The target is thiamine diphosphokinase from the Terrabacteria group.

Target sequence: MKIIIVANSPKKSFKEMYHLNPSDYFIGLDGGAMELLERRIKPDIAIGDFDSTNFLQEIEKNAIETKIFPAKKNETDLELAFMYLKNIQGATNLNIEVYDALSGRLDHELVAIRLLAKYNEYKVKLIDKENTIELLKEKKVGVVNKNAKYFSIFPIGEATISIRNAAYELNNVTINENDTYTVSNAPLKNDIEPTIYVHSGMVYLFTIK

Starting minibinder: MDLVDFIRDEEESGLTEEEADELIEFIFNGDYNEEPDRVMAQIARVMSEYQGDEEGREELRRLLRRMLELKRRR

Computed backbone of the complex, before any changes:
Amino acid sequence: MKIIIVANSPKKSFKEMYHLNPSDYFIGLDGGAMELLERRIKPDIAIGDFDSTNFLQEIEKNAIETKIFPAKKNETDLELAFMYLKNIQGATNLNIEVYDALSGRLDHELVAIRLLAKYNEYKVKLIDKENTIELLKEKKVGVVNKNAKYFSIFPIGEATISIRNAAYELNNVTINENDTYTVSNAPLKNDIEPTIYVHSGMVYLFTIK
Amino acid sequence: MDLVDFIRDEEESGLTEEEADELIEFIFNGDYNEEPDRVMAQIARVMSEYQGDEEGREELRRLLRRMLELKRRR
């Protein structure tokens, strides 16, 4: 079972990209709930402030559960979804895909990326047409699709990594947040997918399609 | 569960403690070439999707045994 979260950023990609799996669990964030309904998917839960009466009435009618929060709050809707999941399932090892969180306000994009580290007990991918962003924790091996155009690594604090089967390879190298040379790597044209091994620390993996 | 946890869990991997130590050393510190790299990419792909299901477990076991075989041929 995957958890599918549809956020409310302006560049909508969910309806075009997502291939329906009836066993998936669906969360709609604010207007993202309407993206689900426009694909005829009933949200299992809708979360947001829903300041439009037309949208709220439609959402409440068609979502299994609706959680309404004040507009003036400390948490983004995405973090509220992560908090919700933590409370109901004792959630370790949840497999989460987040659509429509990577456009519009750059500060919201940065928060979405940082939530991957804050909730690193989850396995989260932030997804749009061009990008996939995920966290690789210590002793994790990441893999990059062989058809990716680029991939980039950004450490949290300090991380020691190896990169194999890529245009630029590293062997047991420590990088920190001041290092900028681990961007725009690429798969080789030999059908062997790049792999990233995290010896210590944590990194964000950006994959560009 | 990450790859190291899987390898060290005898019930999951079917590997003895000695085999697990040997395999972890090879994967993470070994100097290997095209075929072990190909198998390692397959391991990473299957591990990234693993949900504790029997099909995924059997595939991981097969690939890990393959890595041990490749290590031992060197």

Every structure and binding outcome here is a computational prediction, and none comes from an experiment.

## Variant 1: Arg38 and Ala44

The first template is the starting design. This variant puts proline in place of Arg38, which rests against the target's Ile192, and glutamate in place of Ala44, which sits on the target's Val141 and Val143.

The result is a binder predicted to grip far less firmly, with no reliable pose. Both changes fall in the binder's third helix, where proline probably disrupts the backbone and glutamate would press a charge against two greasy valines.

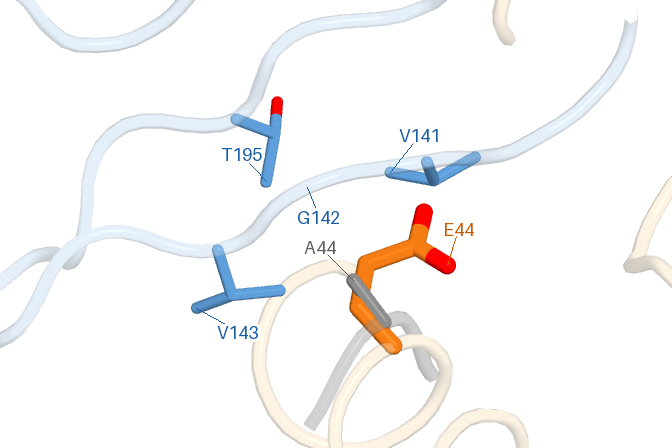
Glutamate in place of Ala44 near the target's Val141 and Val143, with the old side chain gray, the new one orange and target residues blue. Throughout, dashed lines are the polar contacts of just the one model drawn; a bond that most other predictions lack is treated as absent in the text.

## Variant 2: Arg38 and Arg45

Next come glycine in place of Arg38, the neighbor of target Ile192, and tyrosine in place of Arg45, which lies on target Val143 and forms a salt bridge with Glu193.

Modelled binding is greatly impaired, and no dependable pose emerges. Glycine offers no side chain for packing and tends to loosen helices, while tyrosine lacks arginine's charge. Either could contribute.

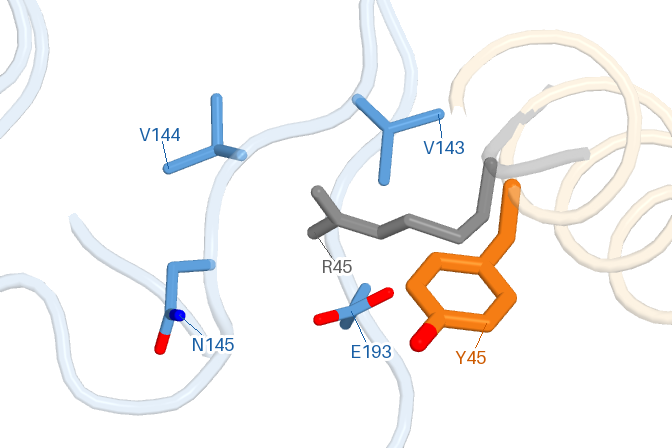
Tyrosine in place of Arg45, beside the target's Val143 and Glu193.

## Variant 3: Gly30 and Glu49

This variant has proline in place of Gly30, a loop residue whose backbone hydrogen-bonds to target Arg164, and aspartate in place of Glu49, which grazes target Lys123.

The pair strongly favors predicted binding and becomes the template. Pro30 keeps the backbone bond and adds packing against the target's Arg164 and Tyr197, while Asp49 makes a backbone hydrogen bond with target Asn95. The binder's Tyr32 also gains a backbone bond to Arg164, and its Asp2 pairs with target Lys137. Proline plausibly stiffens the loop while supplying a nonpolar surface, though the two changes share the credit.

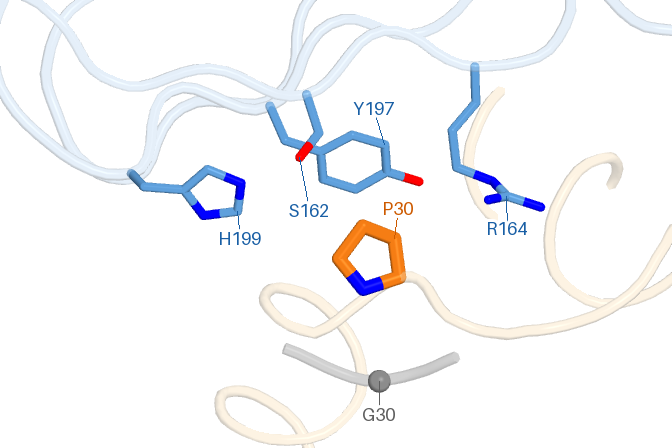
Proline in place of Gly30 near the target's Arg164 and Tyr197, with the old binder overlaid on the new pose.

## Variant 4: Phe28 and Gln51

Here we have tryptophan in place of Phe28, which nestles against the target's Lys139, Val141 and Tyr197, and glutamate in place of Gln51, which packs on the target's Met1 and hydrogen-bonds to its backbone.

This form is expected to grip less tightly. Trp28 reaches the target's Lys140 and His199 but leaves Tyr197, and Glu51 keeps the hydrogen bond without the packing. The binder's Pro30 also loses its bond to target Arg164, so the larger ring may be nudging the nearby loop.

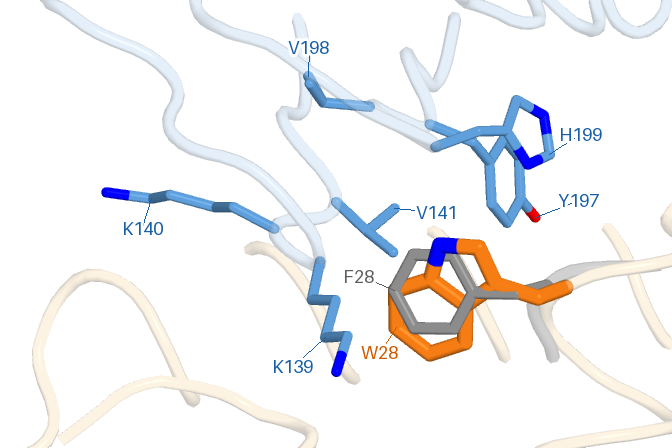
Tryptophan in place of Phe28, among the target's Lys139, Val141, Tyr197 and His199.

## Variant 5: Asp2 and Phe28

The changes are glutamate in place of Asp2, the salt-bridge partner of target Lys137, and leucine in place of Phe28, whose ring spans the target's Lys139, Val141 and Tyr197.

The combination is computed to be very unfavorable for binding. Leu28 retains only Tyr197, and Glu2 trades the salt bridge for packing on the target's Lys139 and Lys140. Contacts along the binder's first helix rearrange too. Leucine may be too small to cover the patch that phenylalanine does.

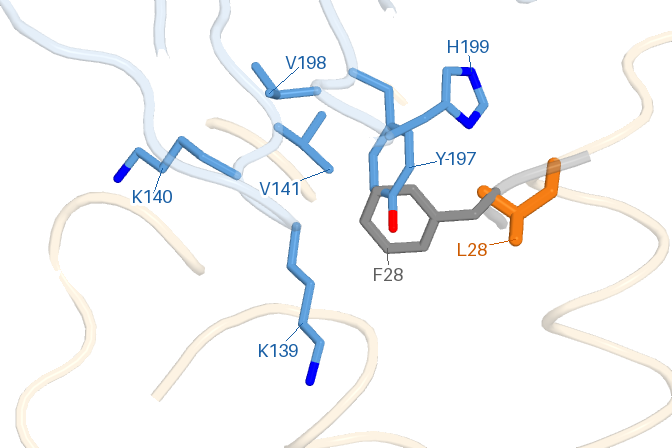
Leucine in place of Phe28, with the target's Lys139, Val141 and Tyr197.

## Variant 6: Tyr50 and Gln51

This variant puts lysine in place of Tyr50, which has a backbone hydrogen bond with target Lys123, and glutamate in place of Gln51, which leans on the target's Met1.

These yield a binder predicted to hold less firmly than the template. Lys50 makes no lasting contact, and Glu51 leaves Met1 for a salt bridge with Lys123. That new charge pair apparently fails to repay the losses, which include the bond from binder Pro30 to target Arg164.

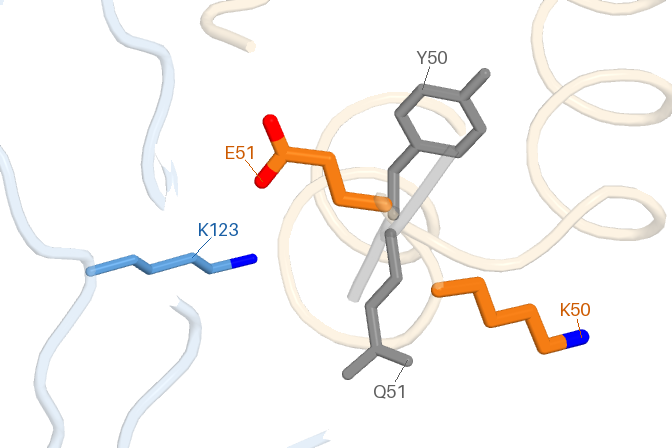
Lysine in place of Tyr50 and glutamate in place of Gln51 near the target's Lys123, with the old binder overlaid on the new pose.

## Variant 7: Asp2 and Arg45

Now we have serine in place of Asp2 and leucine in place of Arg45. The old residues form salt bridges with the target's Lys137 and Glu193 respectively, and Arg45 also lies on target Val143.

The model reports severely impaired binding and cannot place the binder with confidence. Removing two charge pairs at once may matter, but without a pose the cause stays uncertain.

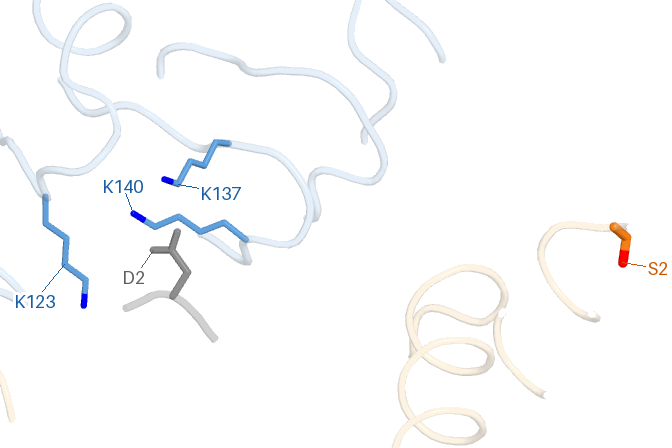
Serine in place of Asp2 near the target's Lys123, Lys137 and Lys140, with the variant overlaid on the earlier design's pose.

## Variant 8: Leu3 and Gly52

The changes are valine in place of Leu3, which brushes target Val141, and threonine in place of Gly52, which brushes target Asn93.

Together they disfavor predicted binding. Both new residues make only glancing contact, while the binder's Tyr50 and Gln51 lose their hydrogen bonds to the target's Lys123 and Met1. Threonine may restrict a loop shape that glycine allows, and valine suits a helix less well than leucine.

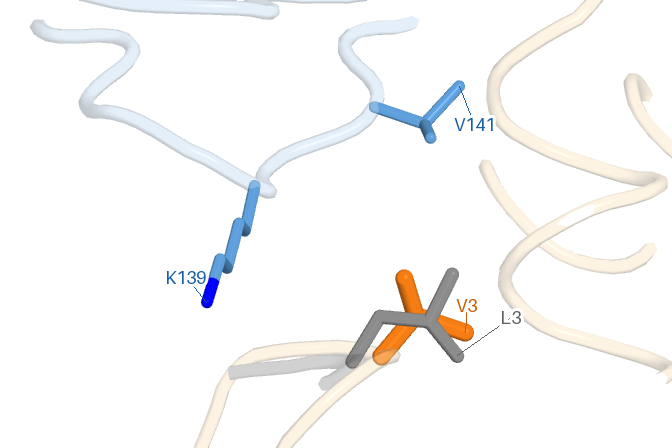
Valine in place of Leu3, near the target's Lys139 and Val141.

## Variant 9: Phe28 and Pro30

This variant combines tryptophan in place of Phe28, on the target's Lys139, Val141 and Tyr197, with glycine in place of Pro30, which bonds to target Arg164 and packs against it and Tyr197.

This form grips less tightly in the prediction. Trp28 keeps the old partners and adds the target's Lys140, Val198 and His199, but Gly30 only skims Arg164. A wider footprint at position 28 does not seem to compensate, consistent with proline being useful in this loop.

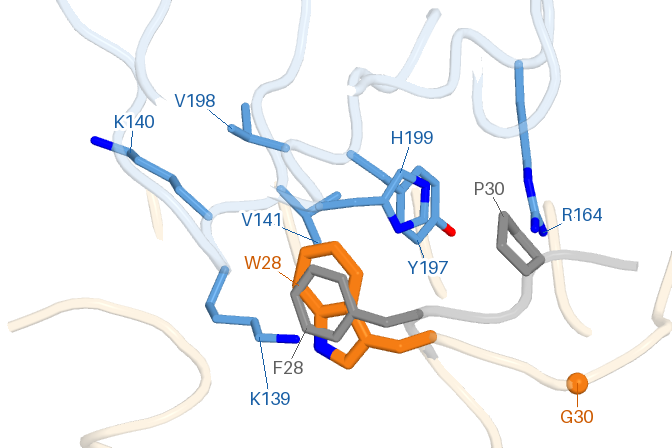
Tryptophan in place of Phe28 and glycine in place of Pro30, with the target's Val141, Arg164, Tyr197 and His199.

## Variant 10: Tyr32 and Arg45

Here we have phenylalanine in place of Tyr32, which hydrogen-bonds to target Tyr197 and, through the backbone, to Arg164. With it comes alanine in place of Arg45, the partner of target Val143 and Glu193.

The pair is roughly neutral for predicted binding, and the template stays. Phe32 keeps the backbone bond and now packs on Tyr197, while Ala45 loses the salt bridge and hardly reaches Val143. That bridge therefore looks dispensable here, although a gain at position 32 could mask a cost. Its loss alone probably does not explain the earlier results with tyrosine and leucine.

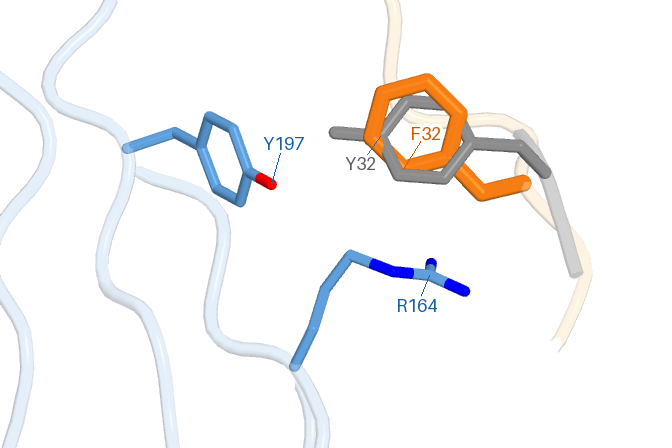
Phenylalanine in place of Tyr32, beside the target's Arg164 and Tyr197.

## Variant 11: Arg38 and Met40

Next are lysine in place of Arg38, which packs on target Ile192, and tyrosine in place of Met40, which packs on target Val141.

They yield a binder expected to grip far less firmly, without a trustworthy pose. Lysine preserves the charge, so a rigid ring crowding the space of a flexible methionine is a plausible cause. Still, every variant that replaces Arg38 has fared badly.

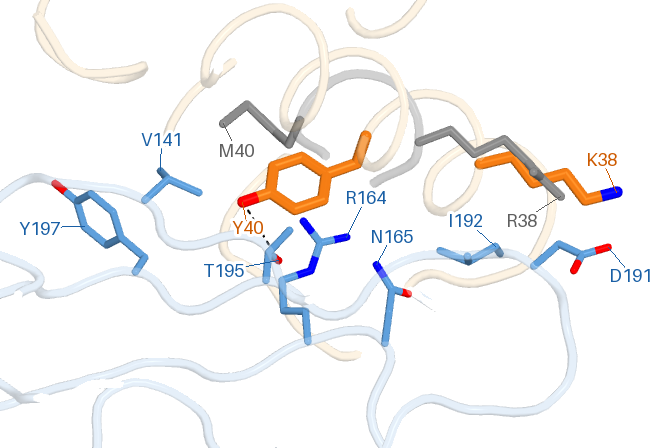
Lysine in place of Arg38 and tyrosine in place of Met40, near the target's Val141, Ile192 and Tyr197.

## Variant 12: Tyr32 and Ser48

This variant has phenylalanine in place of Tyr32, which bonds to the target's Arg164 and Tyr197, and aspartate in place of Ser48, which lightly touches the target's Asn95, Lys123 and Lys125.

Modelled binding improves, and this becomes the template. Phe32 again packs on Tyr197. Asp48 forms a salt bridge with Lys125 and backbone hydrogen bonds with Asn95 and Lys123, despite the like charge of target Glu134 nearby. The binder's Asp5 gains a salt bridge with target Lys139 as Asp2 loses its own with Lys137. An acid beside two lysines is a likely source of the gain, though Phe32 may contribute.

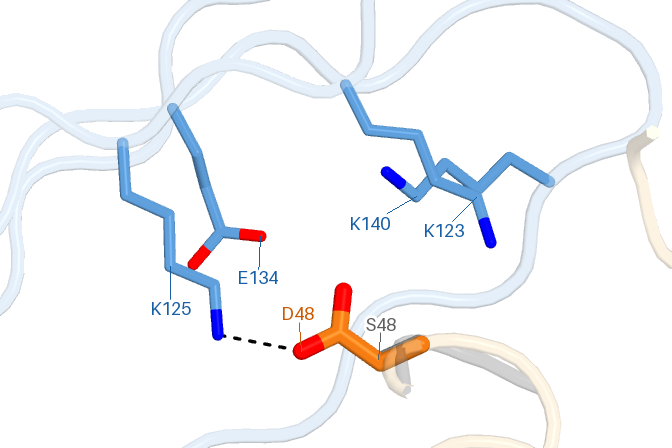
Aspartate in place of Ser48, among the target's Lys123, Lys125 and Glu134.

## Variant 13: Asp9 and Asp31

The changes are serine in place of Asp9 and glutamate in place of Asp31, two loop residues with no persistent target contact.

They strongly disfavor binding in the model. Neither new residue engages the target, yet the binder's Pro30 loses its bond to target Arg164 and Asp37 stops packing there. The effect is presumably indirect, perhaps through loop shape.

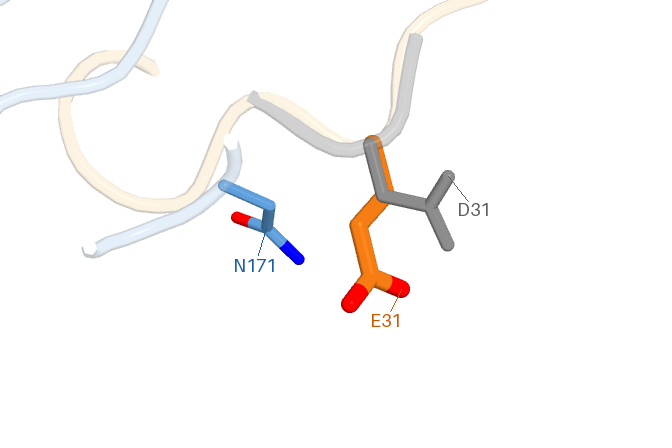
Glutamate in place of Asp31, with the target's Asn171.

## Variant 14: Glu34 and Gln51

Here we have lysine in place of Glu34, which rests on target Ile192, and glutamate in place of Gln51, which packs and hydrogen-bonds at the target's Met1.

This form is predicted to grip much less tightly. Both new residues keep the old contacts, which leaves the drop unexplained. Both changes alter charge, so broader electrostatics could be involved.

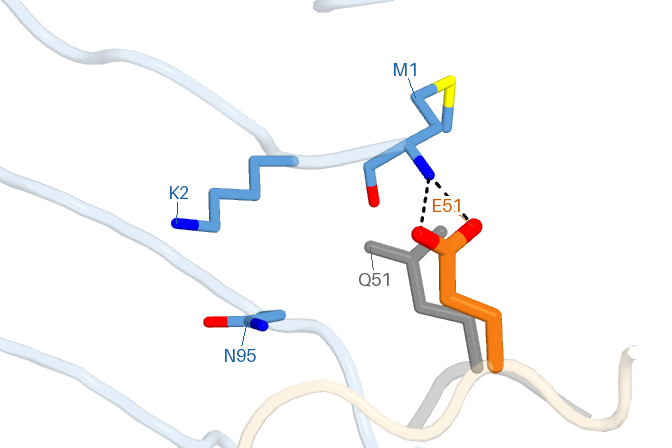
Glutamate in place of Gln51, near the target's Met1, Lys2 and Asn95.

## Variant 15: Ile7 and Asp31

This variant puts leucine in place of Ile7 and glutamate in place of Asp31. Neither old residue steadily touches the target.

The pair is highly unfavorable for predicted binding. The new residues also stay clear, but the binder's Phe28 loses target Tyr197, and its Asp2 and Asp5 lose target Lys139. Glu31 has now appeared in two steep declines, hinting that aspartate supports the loop, although neither variant isolates it.

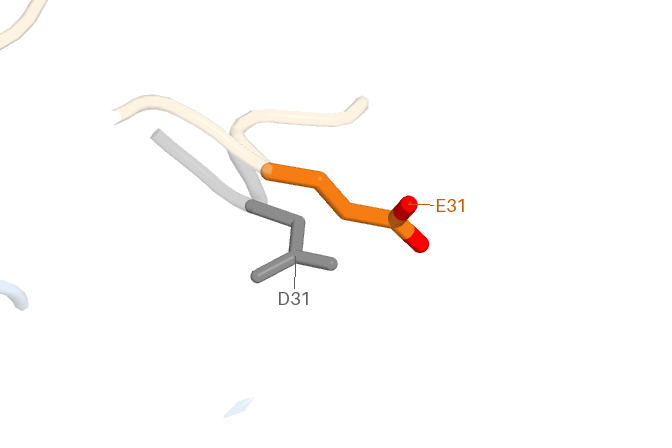
Glutamate in place of Asp31, with no target residue close enough to draw.

## Variant 16: Ala41 and Gln51

The changes are proline in place of Ala41, which grazes the target's Val143, Glu193 and Thr195, and methionine in place of Gln51, the partner of target Met1.

These yield a binder computed to grip far less firmly. Pro41 packs on Glu193 and Thr195, but Met51 has no stable contact. The binder's Ile27 and Pro30 leave target Tyr197, and Phe32 loses its bond to Arg164. Proline probably distorts the third helix, and methionine lacks glutamine's hydrogen-bonding amide.

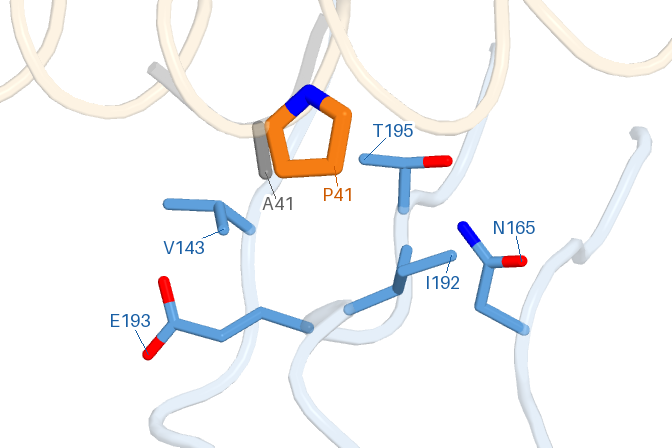
Proline in place of Ala41, beside the target's Val143, Glu193 and Thr195.

## What this target wants

The best design is variant 12, which carries Pro30, Phe32, Asp48 and Asp49. It has a confidently modelled interface and is predicted to bind far better than the start.

Final sequence: MDLVDFIRDEEESGLTEEEADELIEFIFNPDFNEEPDRVMAQIARVMDDYQGDEEGREELRRLLRRMLELKRRR

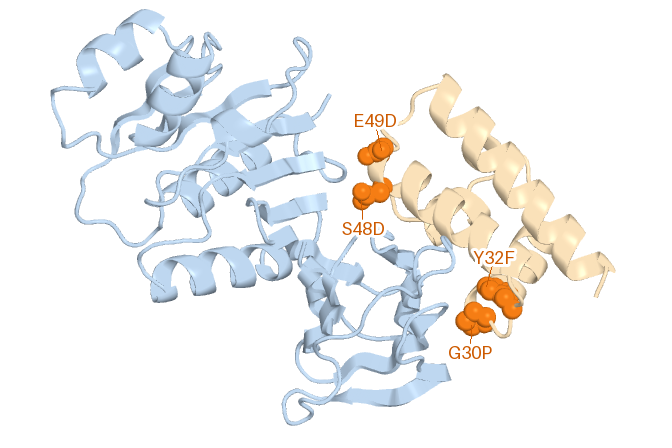
The final complex, with the target pale blue, the binder pale orange and side chains that differ from the start as orange spheres.

The predictions favor nonpolar cover for the target's Val141, Val143 and Tyr197. The binder supplies it with phenylalanine at 28, flexible methionine at 40 and small alanine at 44. Proline at 30 and phenylalanine at 32 add packing on Tyr197 and backbone bonds to target Arg164.

Around that core, they favor binder aspartates at 5 and 48 facing the target's Lys139 and Lys125, Glu34 and Arg38 against target Ile192, and neutral, polar Gln51 at the target's Met1. Binder Arg45 pairs with target Glu193, though alanine appears tolerable there.

Because changes came in pairs, individual warnings are inferences. The predictions argue against proline within the third helix, a charge at 44, leucine or tryptophan at 28, tyrosine at 40, tyrosine or leucine at 45, and glutamate at 51. They also favor leaving Asp31 alone, even though it makes no steady contact with the target.